The target is a class I SAM-dependent methyltransferase from Gammaproteobacteria.

Target sequence: MAQQTNVAKFFEQWEIYQSVIVNNYMFHSEIVDIVTNEIDRFESLSILDLGCGDAYVVGKSITGDKKVDYHGVDISNASLQFARENLQGINGAATLINNDFVAELENIHRAFDIIISGYTLHHLEAEDKKRFFSSVAGVLAERGVFIFYDIEKEPKETPADFNERCCNIVANRWVSLGKKGTENTTTHMKESDKPETEAFHREGMKKAGLSAIRKVFRDKDDRYSVYIAERN

Starting nanobody: DVQLVESGGGLVQAGGSLGLSCAASGTISKYNAMGWYRQAPGKQREMVATSIGSGLLEYADSAKGRFTISRDNAKNTVYLQMNSLKPEDTAVYYCNYLGITPTGKRGEYWGQGTQVTVSS

Co-folded model of the target and the binder:
């Protein structure tokens, strides 16, 4: 009887993540289109990808011969191995940093044309989210954009109500996960997810000095939102 | 379809060193892990070392400090450097490949094995 290795355990979680991507359960296809459109506004650019994982979104969003100075930050060194694979062949450079992205933001003393934070902020407490927005604004270039996407609850829902509603959708509609994948996903959501409202996100970005804040995507079940904001 | 070919086994004296290699070919997923397992006569197959590149490594307790797993991604080849070998390391060593396909399915493949014999 073989012991389950830590590598095998990581791949169980990675299988879930790949199923979410493949089946577009969290709308990565629409998000890629949005990020592509913003990248296409530049002939060359710098990108800061906070909580980048395997860099799937940005890796799919860089088209043509666009010159990109990519910086990705993630706590999982295993995920960054896959990010390196997904970013092979970009025109420019990729810097991958194994660190907590909140802590890494404090170490950054330059500006970026595009800053991306996707499906990562909902793990932070409310005050840490507010500090995060301020830190992002501090490293955003003058003509840069901040692309933020995450879970977002309706105003009348408690966090628990939102999390339960999302878990029911996973259990009933994310059929590719199977029983174990569904249990792992819903348990994680109930234990870890800290959703906020649109009002919270807009106010946090506004107080940070971000402007022209636009919600450019909302899914039909009112779970996920994508924002684009600018400096000035 | 992934095929794995191990090499580098053989006979070595106790205290010696031996290097194994395993080349993967076929439809190689970018999301993969490779590793080494072994099976001694009359025993169950057991993990020796597994890796996702250099980002997540795991060694059996019996291997720590003596064996090193490494990888050449360009050649889809994983290596096991075995030092300070002991007679109890005598086994058939199997290469293992674990990948996630573009459709999100997990696939696992094994080599045919290479014999390592450590004489006292």
């Amino acid at each position: 009887m073989a012991q389950q290795t830590n590598v095998a355990k990581f791949f169980e979680q990675w299988e879930i993540y790949q199923s979410v991507i493949v089946n577009n359960y969290m709308f990565h296809s629409e998000i890629v289109d949005i990020v592509t459109n913003e990248i296409d506004r530049f002939e060359s650019l710098s990108i800061l990808d906070l909580g980048c994982g395997d860099a799937y979104v940005v890796g799919k969003s860089i088209t043509g011969d666009k010159k990109v100075d990519y910086h990705g930050v993630d706590i999982s060194n295993a995920s960054l191995q896959f990010a390196r694979e997904n970013l092979q062949g970009i025109n420019g450079a990729a810097t991958l940093i194994n660190n907590d992205f909140v802590a890494e933001l404090e170490n950054i003393h330059r500006a970026f044309d595009i800053i991306i934070s996707g499906y990562t902020l909902h793990h932070l407490e409310a005050e840490d989210k507010k500090r995060f927005f301020s830190s992002v604004a501090g490293v955003l270039a003058e003509r840069g954009v901040f692309i933020f996407y995450d879970i977002e609850k309706e105003p009348k829902e408690t966090p628990a109500d939102f999390n339960e509603r999302c878990c029911n959708i996973v259990a009933n509609r994310w059929v590719s996960l199977g029983k174990k994948g569904t249990e792992n996903t819903t348990t994680h959501m109930k234990e870890s997810d800290k959703p906020e409202t649109e009002a919270f996100h807009r106010e946090g970005m506004k107080k940070a000095g971000l402007s022209a804040i636009r919600k450019v995507f909302r899914d039909k079940d009112d779970r996920y939102s994508v924002y684009i904001a600018e400096r000035n | 379809d992934v095929q794995l070919v191990e090499s580098g086994g053989g006979l070595v004296q106790a205290g010696g060193s031996l290097g194994l290699s395993c080349a993967a070919s076929g439809t190689i997923s970018k999301y993969n892990a490779m590793g080494w397992y072994r099976q001694a006569p009359g025993k169950q197959r057991e993990m020796v070392a597994t890796s996702i590149g250099s980002g997540l490594l795991e060694y059996a307790d019996s291997a720590k400090g003596r064996f090193t797993i490494s990888r050449d991604n360009a050649k889809n080849t994983v290596y096991l450097q075995m030092n300070s070998l002991k007679p109890e390391d005598t086994a058939v060593y199997y290469c293992n490949y674990l990948g996630i396909t573009p459709t999100g399915k997990r696939g696992e493949y094994w080599g045919q094995g290479t014999q390592v014999t450590v004489s006292s």

Every structure and change in binding described here is predicted, not measured.

The first design makes I100→W in the nanobody's CDR3, where isoleucine rests against the target's helical residues F11, E15 and Q18. Relative to the starting sequence, the mutation is likely very detrimental to binding, so the start remains the incumbent. No reliable bound arrangement emerges, perhaps because tryptophan is too bulky to lie along this helix.

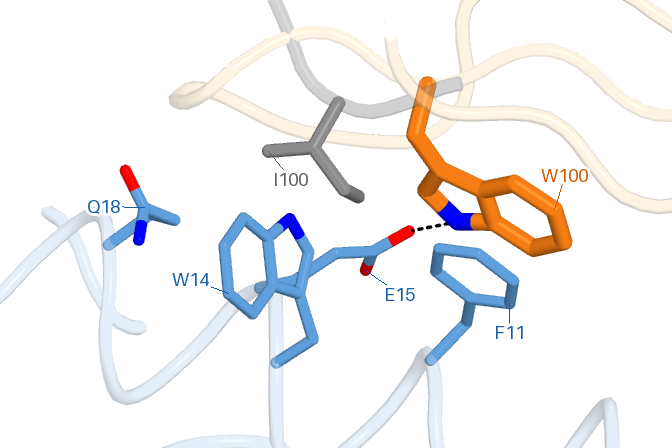
I100→W, with the old side chain gray, the new one orange, and target residues F11, W14, E15 and Q18 blue. Each close-up shows one of several predicted models, with close polar atoms joined by dashes; the text goes by what most predictions agree on, which may be fewer bonds.

The next design pairs K30→H in CDR1 with G104→A in CDR3. The lysine hydrogen-bonds to target N86, while the glycine only grazes target E15, Q18, S19 and V22. The computed verdict is a gain, and both mutations enter the incumbent. H30 keeps the hydrogen bond and adds contact with target E85, and A104 settles against Q18, S19 and V22. Its methyl group may fill a small gap, but this design alone cannot apportion the credit.

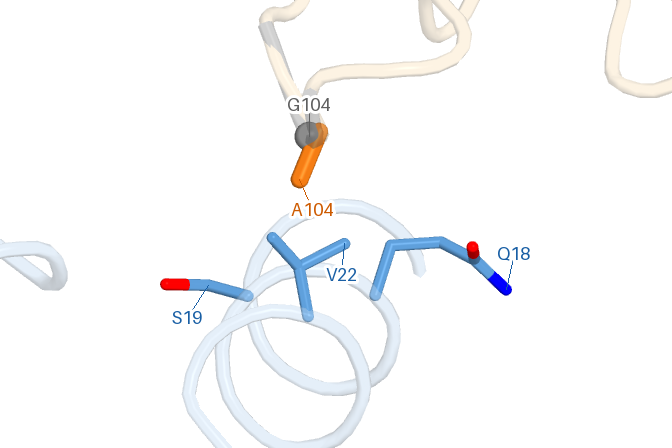
G104→A beside target Q18, S19 and V22.

In CDR2, I52→F changes a residue nestled among the target's hydrophobic V7, F10, F11, A78 and F82. Next to the incumbent, this variant is predicted to bind far worse and is dropped. It yields no dependable complex. The pocket probably accommodates a branched aliphatic chain better than a large, rigid ring.

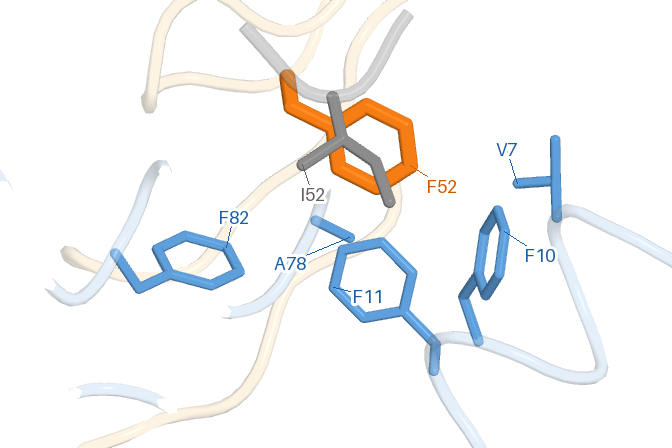
I52→F among target V7, F10, F11, A78 and F82.

H30→F replaces the histidine that touches target E85 and hydrogen-bonds to N86. The change is modelled as neutral for binding, and histidine stays. Phenylalanine lies against both residues without the hydrogen bond, which suggests the bond is dispensable, although new contacts elsewhere, including one from binder Y37 to target T5, may compensate.

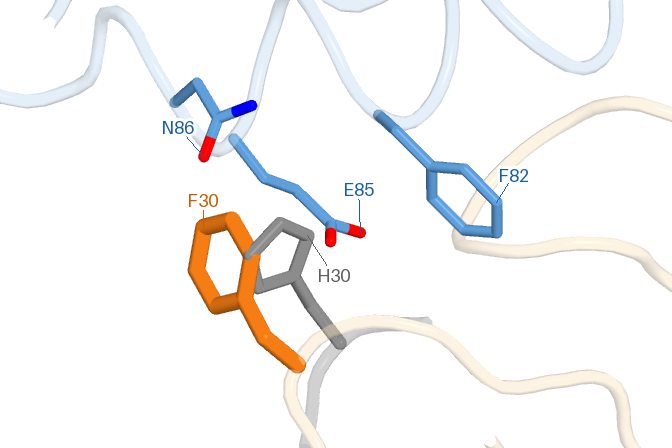
H30→F near target F82, E85 and N86.

Y31→W in CDR1 arrives with S54→N in CDR2. The tyrosine sits against target W14, Q18 and F82 and hydrogen-bonds to target D54 and N86; the serine just brushes target Q81. The pair is likely to harm binding severely and is discarded. W31 keeps the packing but loses both hydrogen bonds, binder H30 loses its bond to N86, and binder N54 remains peripheral. The missing tyrosine hydroxyl is a plausible cause, though neither mutation is tested alone.

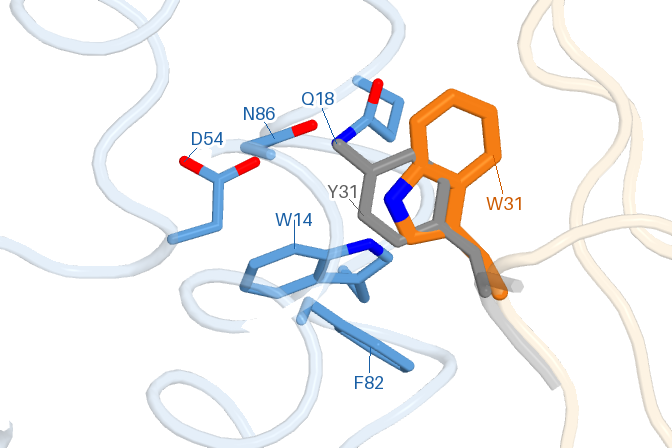
Y31→W with target W14, Q18, D54, F82 and N86.

R106→L removes a CDR3 arginine that contacts target E12 and forms a salt bridge and a backbone hydrogen bond with E15. The predicted verdict is neutral, so the incumbent keeps arginine. Leucine preserves the backbone bond and meets target F11, E12 and E15, while binder I52 loses contact with target F10 and F11. New nonpolar packing may offset the lost salt bridge.

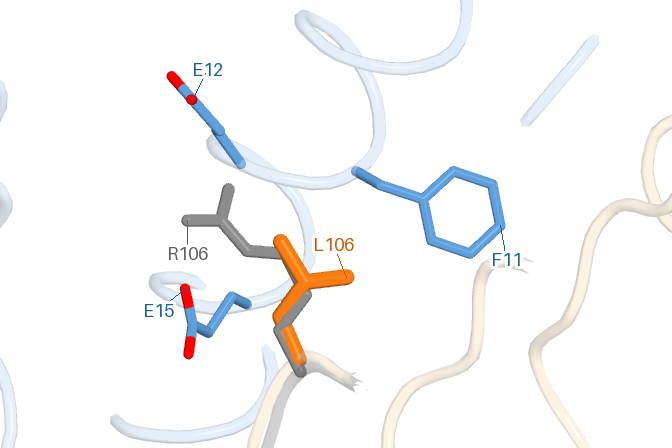
R106→L beside target F11, E12 and E15.

Also in CDR3, L98→R alters a leucine that leans on target F11. The variant is expected to bind much more weakly than the incumbent and is set aside. Its placement on the target is uncertain, but putting a charge against this hydrophobic surface probably carries a desolvation cost.

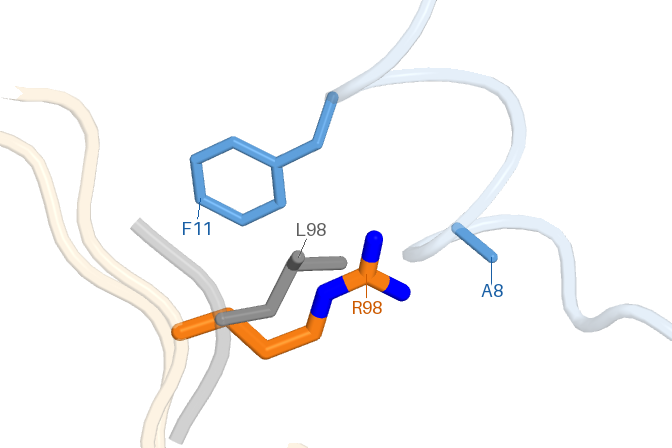
L98→R near target A8 and F11.

G107→A adds a methyl group at a CDR3 position with no lasting target contact. The change is computed to stabilize binding and joins the incumbent. Alanine makes no steady contact either. Elsewhere, binder I100 reaches target W14, and hydrogen bonds link the binder's S54 backbone to target E85 and binder K105 to the target's S176 backbone. Binder H30 and A104 slip from target E85 and V22, respectively. Alanine may restrain the loop in a useful shape, but the contacts offer no direct explanation.

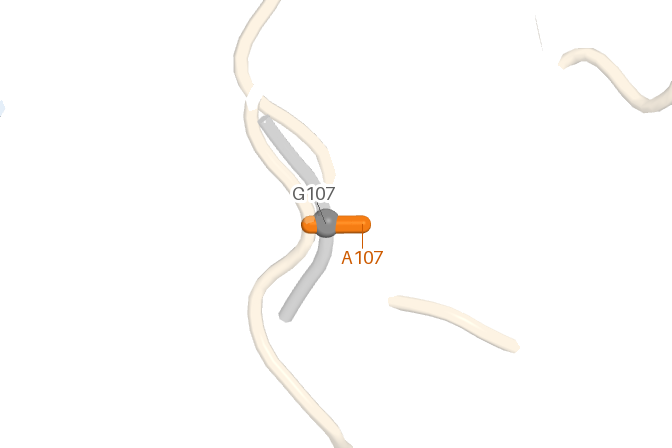
G107→A, with no target residue close enough to draw.

L56→W enlarges a CDR2 residue lying against target N77, A78 and Q81. The mutation is likely beneficial for binding, and this design becomes the incumbent. Tryptophan retains those neighbours and also reaches target V7, while binder S54 gives up its bond to target E85 and binder H30 touches E85 again. The broad ring seems to have room here to bridge two helical stretches of the target.

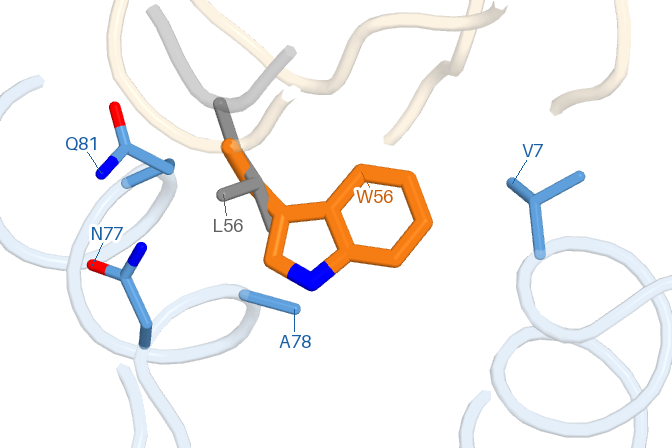
L56→W with target V7, N77, A78 and Q81.

L98→R is now tried on the updated incumbent, whose leucine still rests on target F11. The computed verdict is a large loss, and leucine stays. This time arginine is placed against target A8 and F11, while binder Y31 and I52 lose packing with target D54 and Q81, respectively. The repeated result supports the idea that this site resists a buried charge.

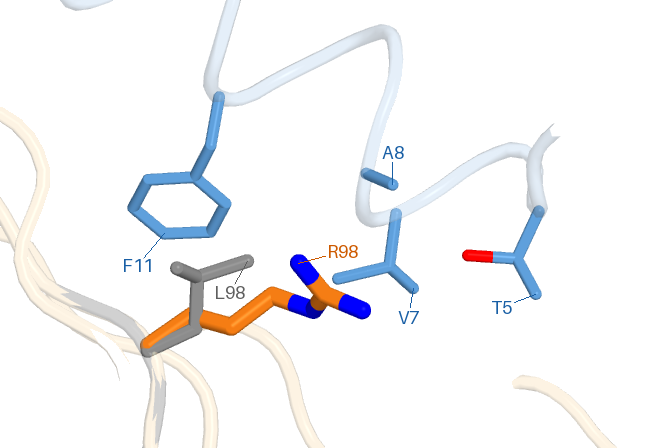
L98→R near target T5, V7, A8 and F11.

E58→W replaces a CDR2 glutamate that touches and hydrogen-bonds to target N6. Compared with the incumbent, the variant is predicted to bind far worse and is rejected. Tryptophan contacts target N6 and V7 without that bond, and the framework residue M47 loses target T5, among other shifts. Both the lost polar interaction and the added bulk may contribute.

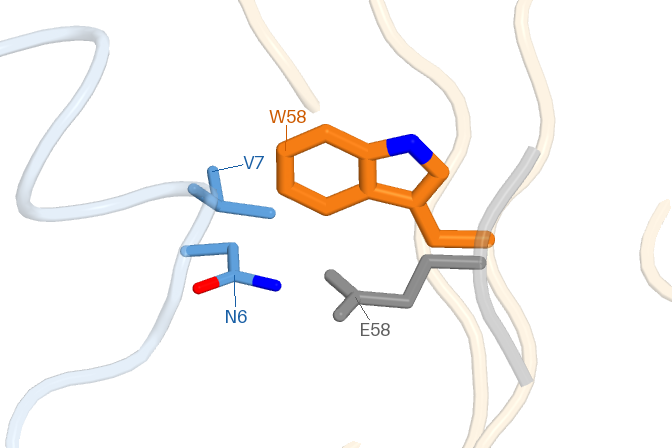
E58→W beside target N6 and V7.

Y31→R exchanges the tyrosine that fits against target W14, Q18 and F82 and hydrogen-bonds to D54 and N86. The change is modelled as strongly destabilizing for binding, so tyrosine remains. Arginine forms a salt bridge with D54, bonds to N86 and touches W14, F82 and E85, but loses Q18; binder H30 also loses its bond to N86. A complementary charge apparently cannot replace a ring and hydroxyl positioned together.

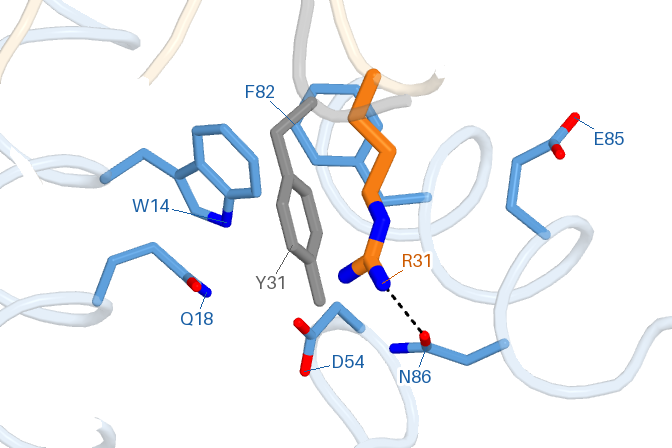
Y31→R among target W14, Q18, D54, F82, E85 and N86.

G99→W puts a large side chain on a CDR3 glycine that scarcely reaches target F11. The mutation is likely neutral for binding and is not kept. Tryptophan also only skims F11, though binder E58 gains hydrogen bonds to the target backbone at N6 and V7. The ring probably points away from the interface.

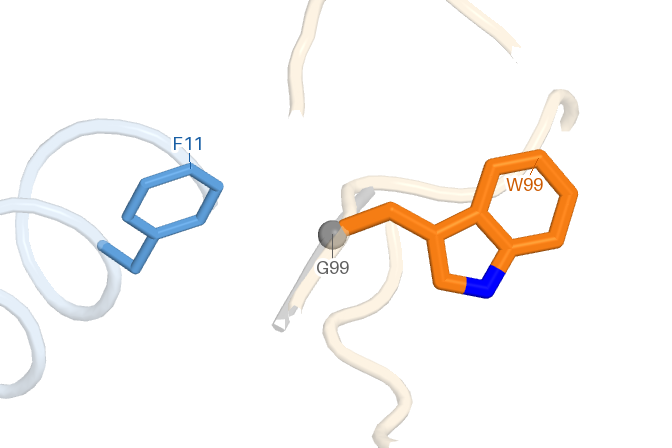
G99→W near target F11.

H30→K restores the original lysine where histidine contacts target E85 and hydrogen-bonds to N86. The predicted verdict is neutral, leaving the incumbent unchanged. Lysine keeps the bond but not the E85 contact. This hints that G104→A supplied the earlier paired gain, although the surrounding sequence has since changed.

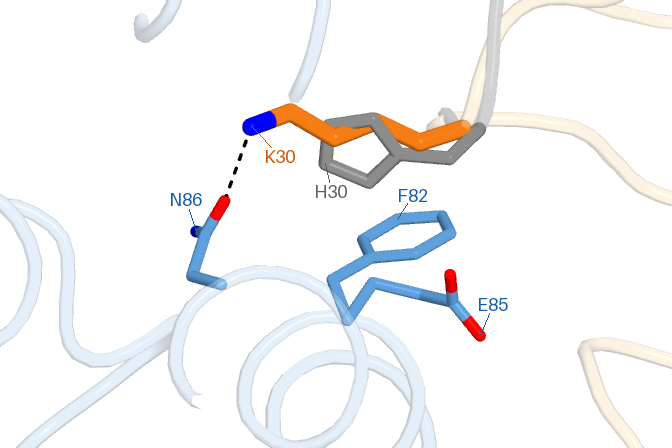
H30→K near target F82, E85 and N86.

The best design overall carries K30→H, L56→W, G104→A and G107→A. Its interface is modelled with confidence, and it is predicted to bind far better than the start.

Final sequence: DVQLVESGGGLVQAGGSLGLSCAASGTISHYNAMGWYRQAPGKQREMVATSIGSGWLEYADSAKGRFTISRDNAKNTVYLQMNSLKPEDTAVYYCNYLGITPTAKRAEYWGQGTQVTVSS

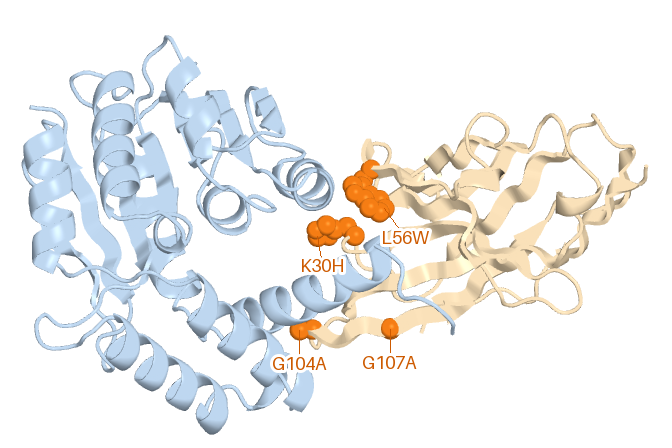
The final complex, with the target pale blue, the binder pale orange and the side chains that differ from the start as orange spheres.

The predictions favor a binder that covers the target's hydrophobic surface around F11 with aliphatic side chains at I52, L98 and I100. They favor tyrosine at binder position 31, combining aromatic packing with hydrogen bonds to target D54 and N86, and glutamate at 58, bonding to target N6. Gains come with tryptophan at 56, alanine at 107 and probably alanine at 104, whereas positions 30, 99 and 106 tolerate the substitutions tried. The changes to avoid are large rings at 52, 58 or 100, arginine at 98, and replacement of Y31.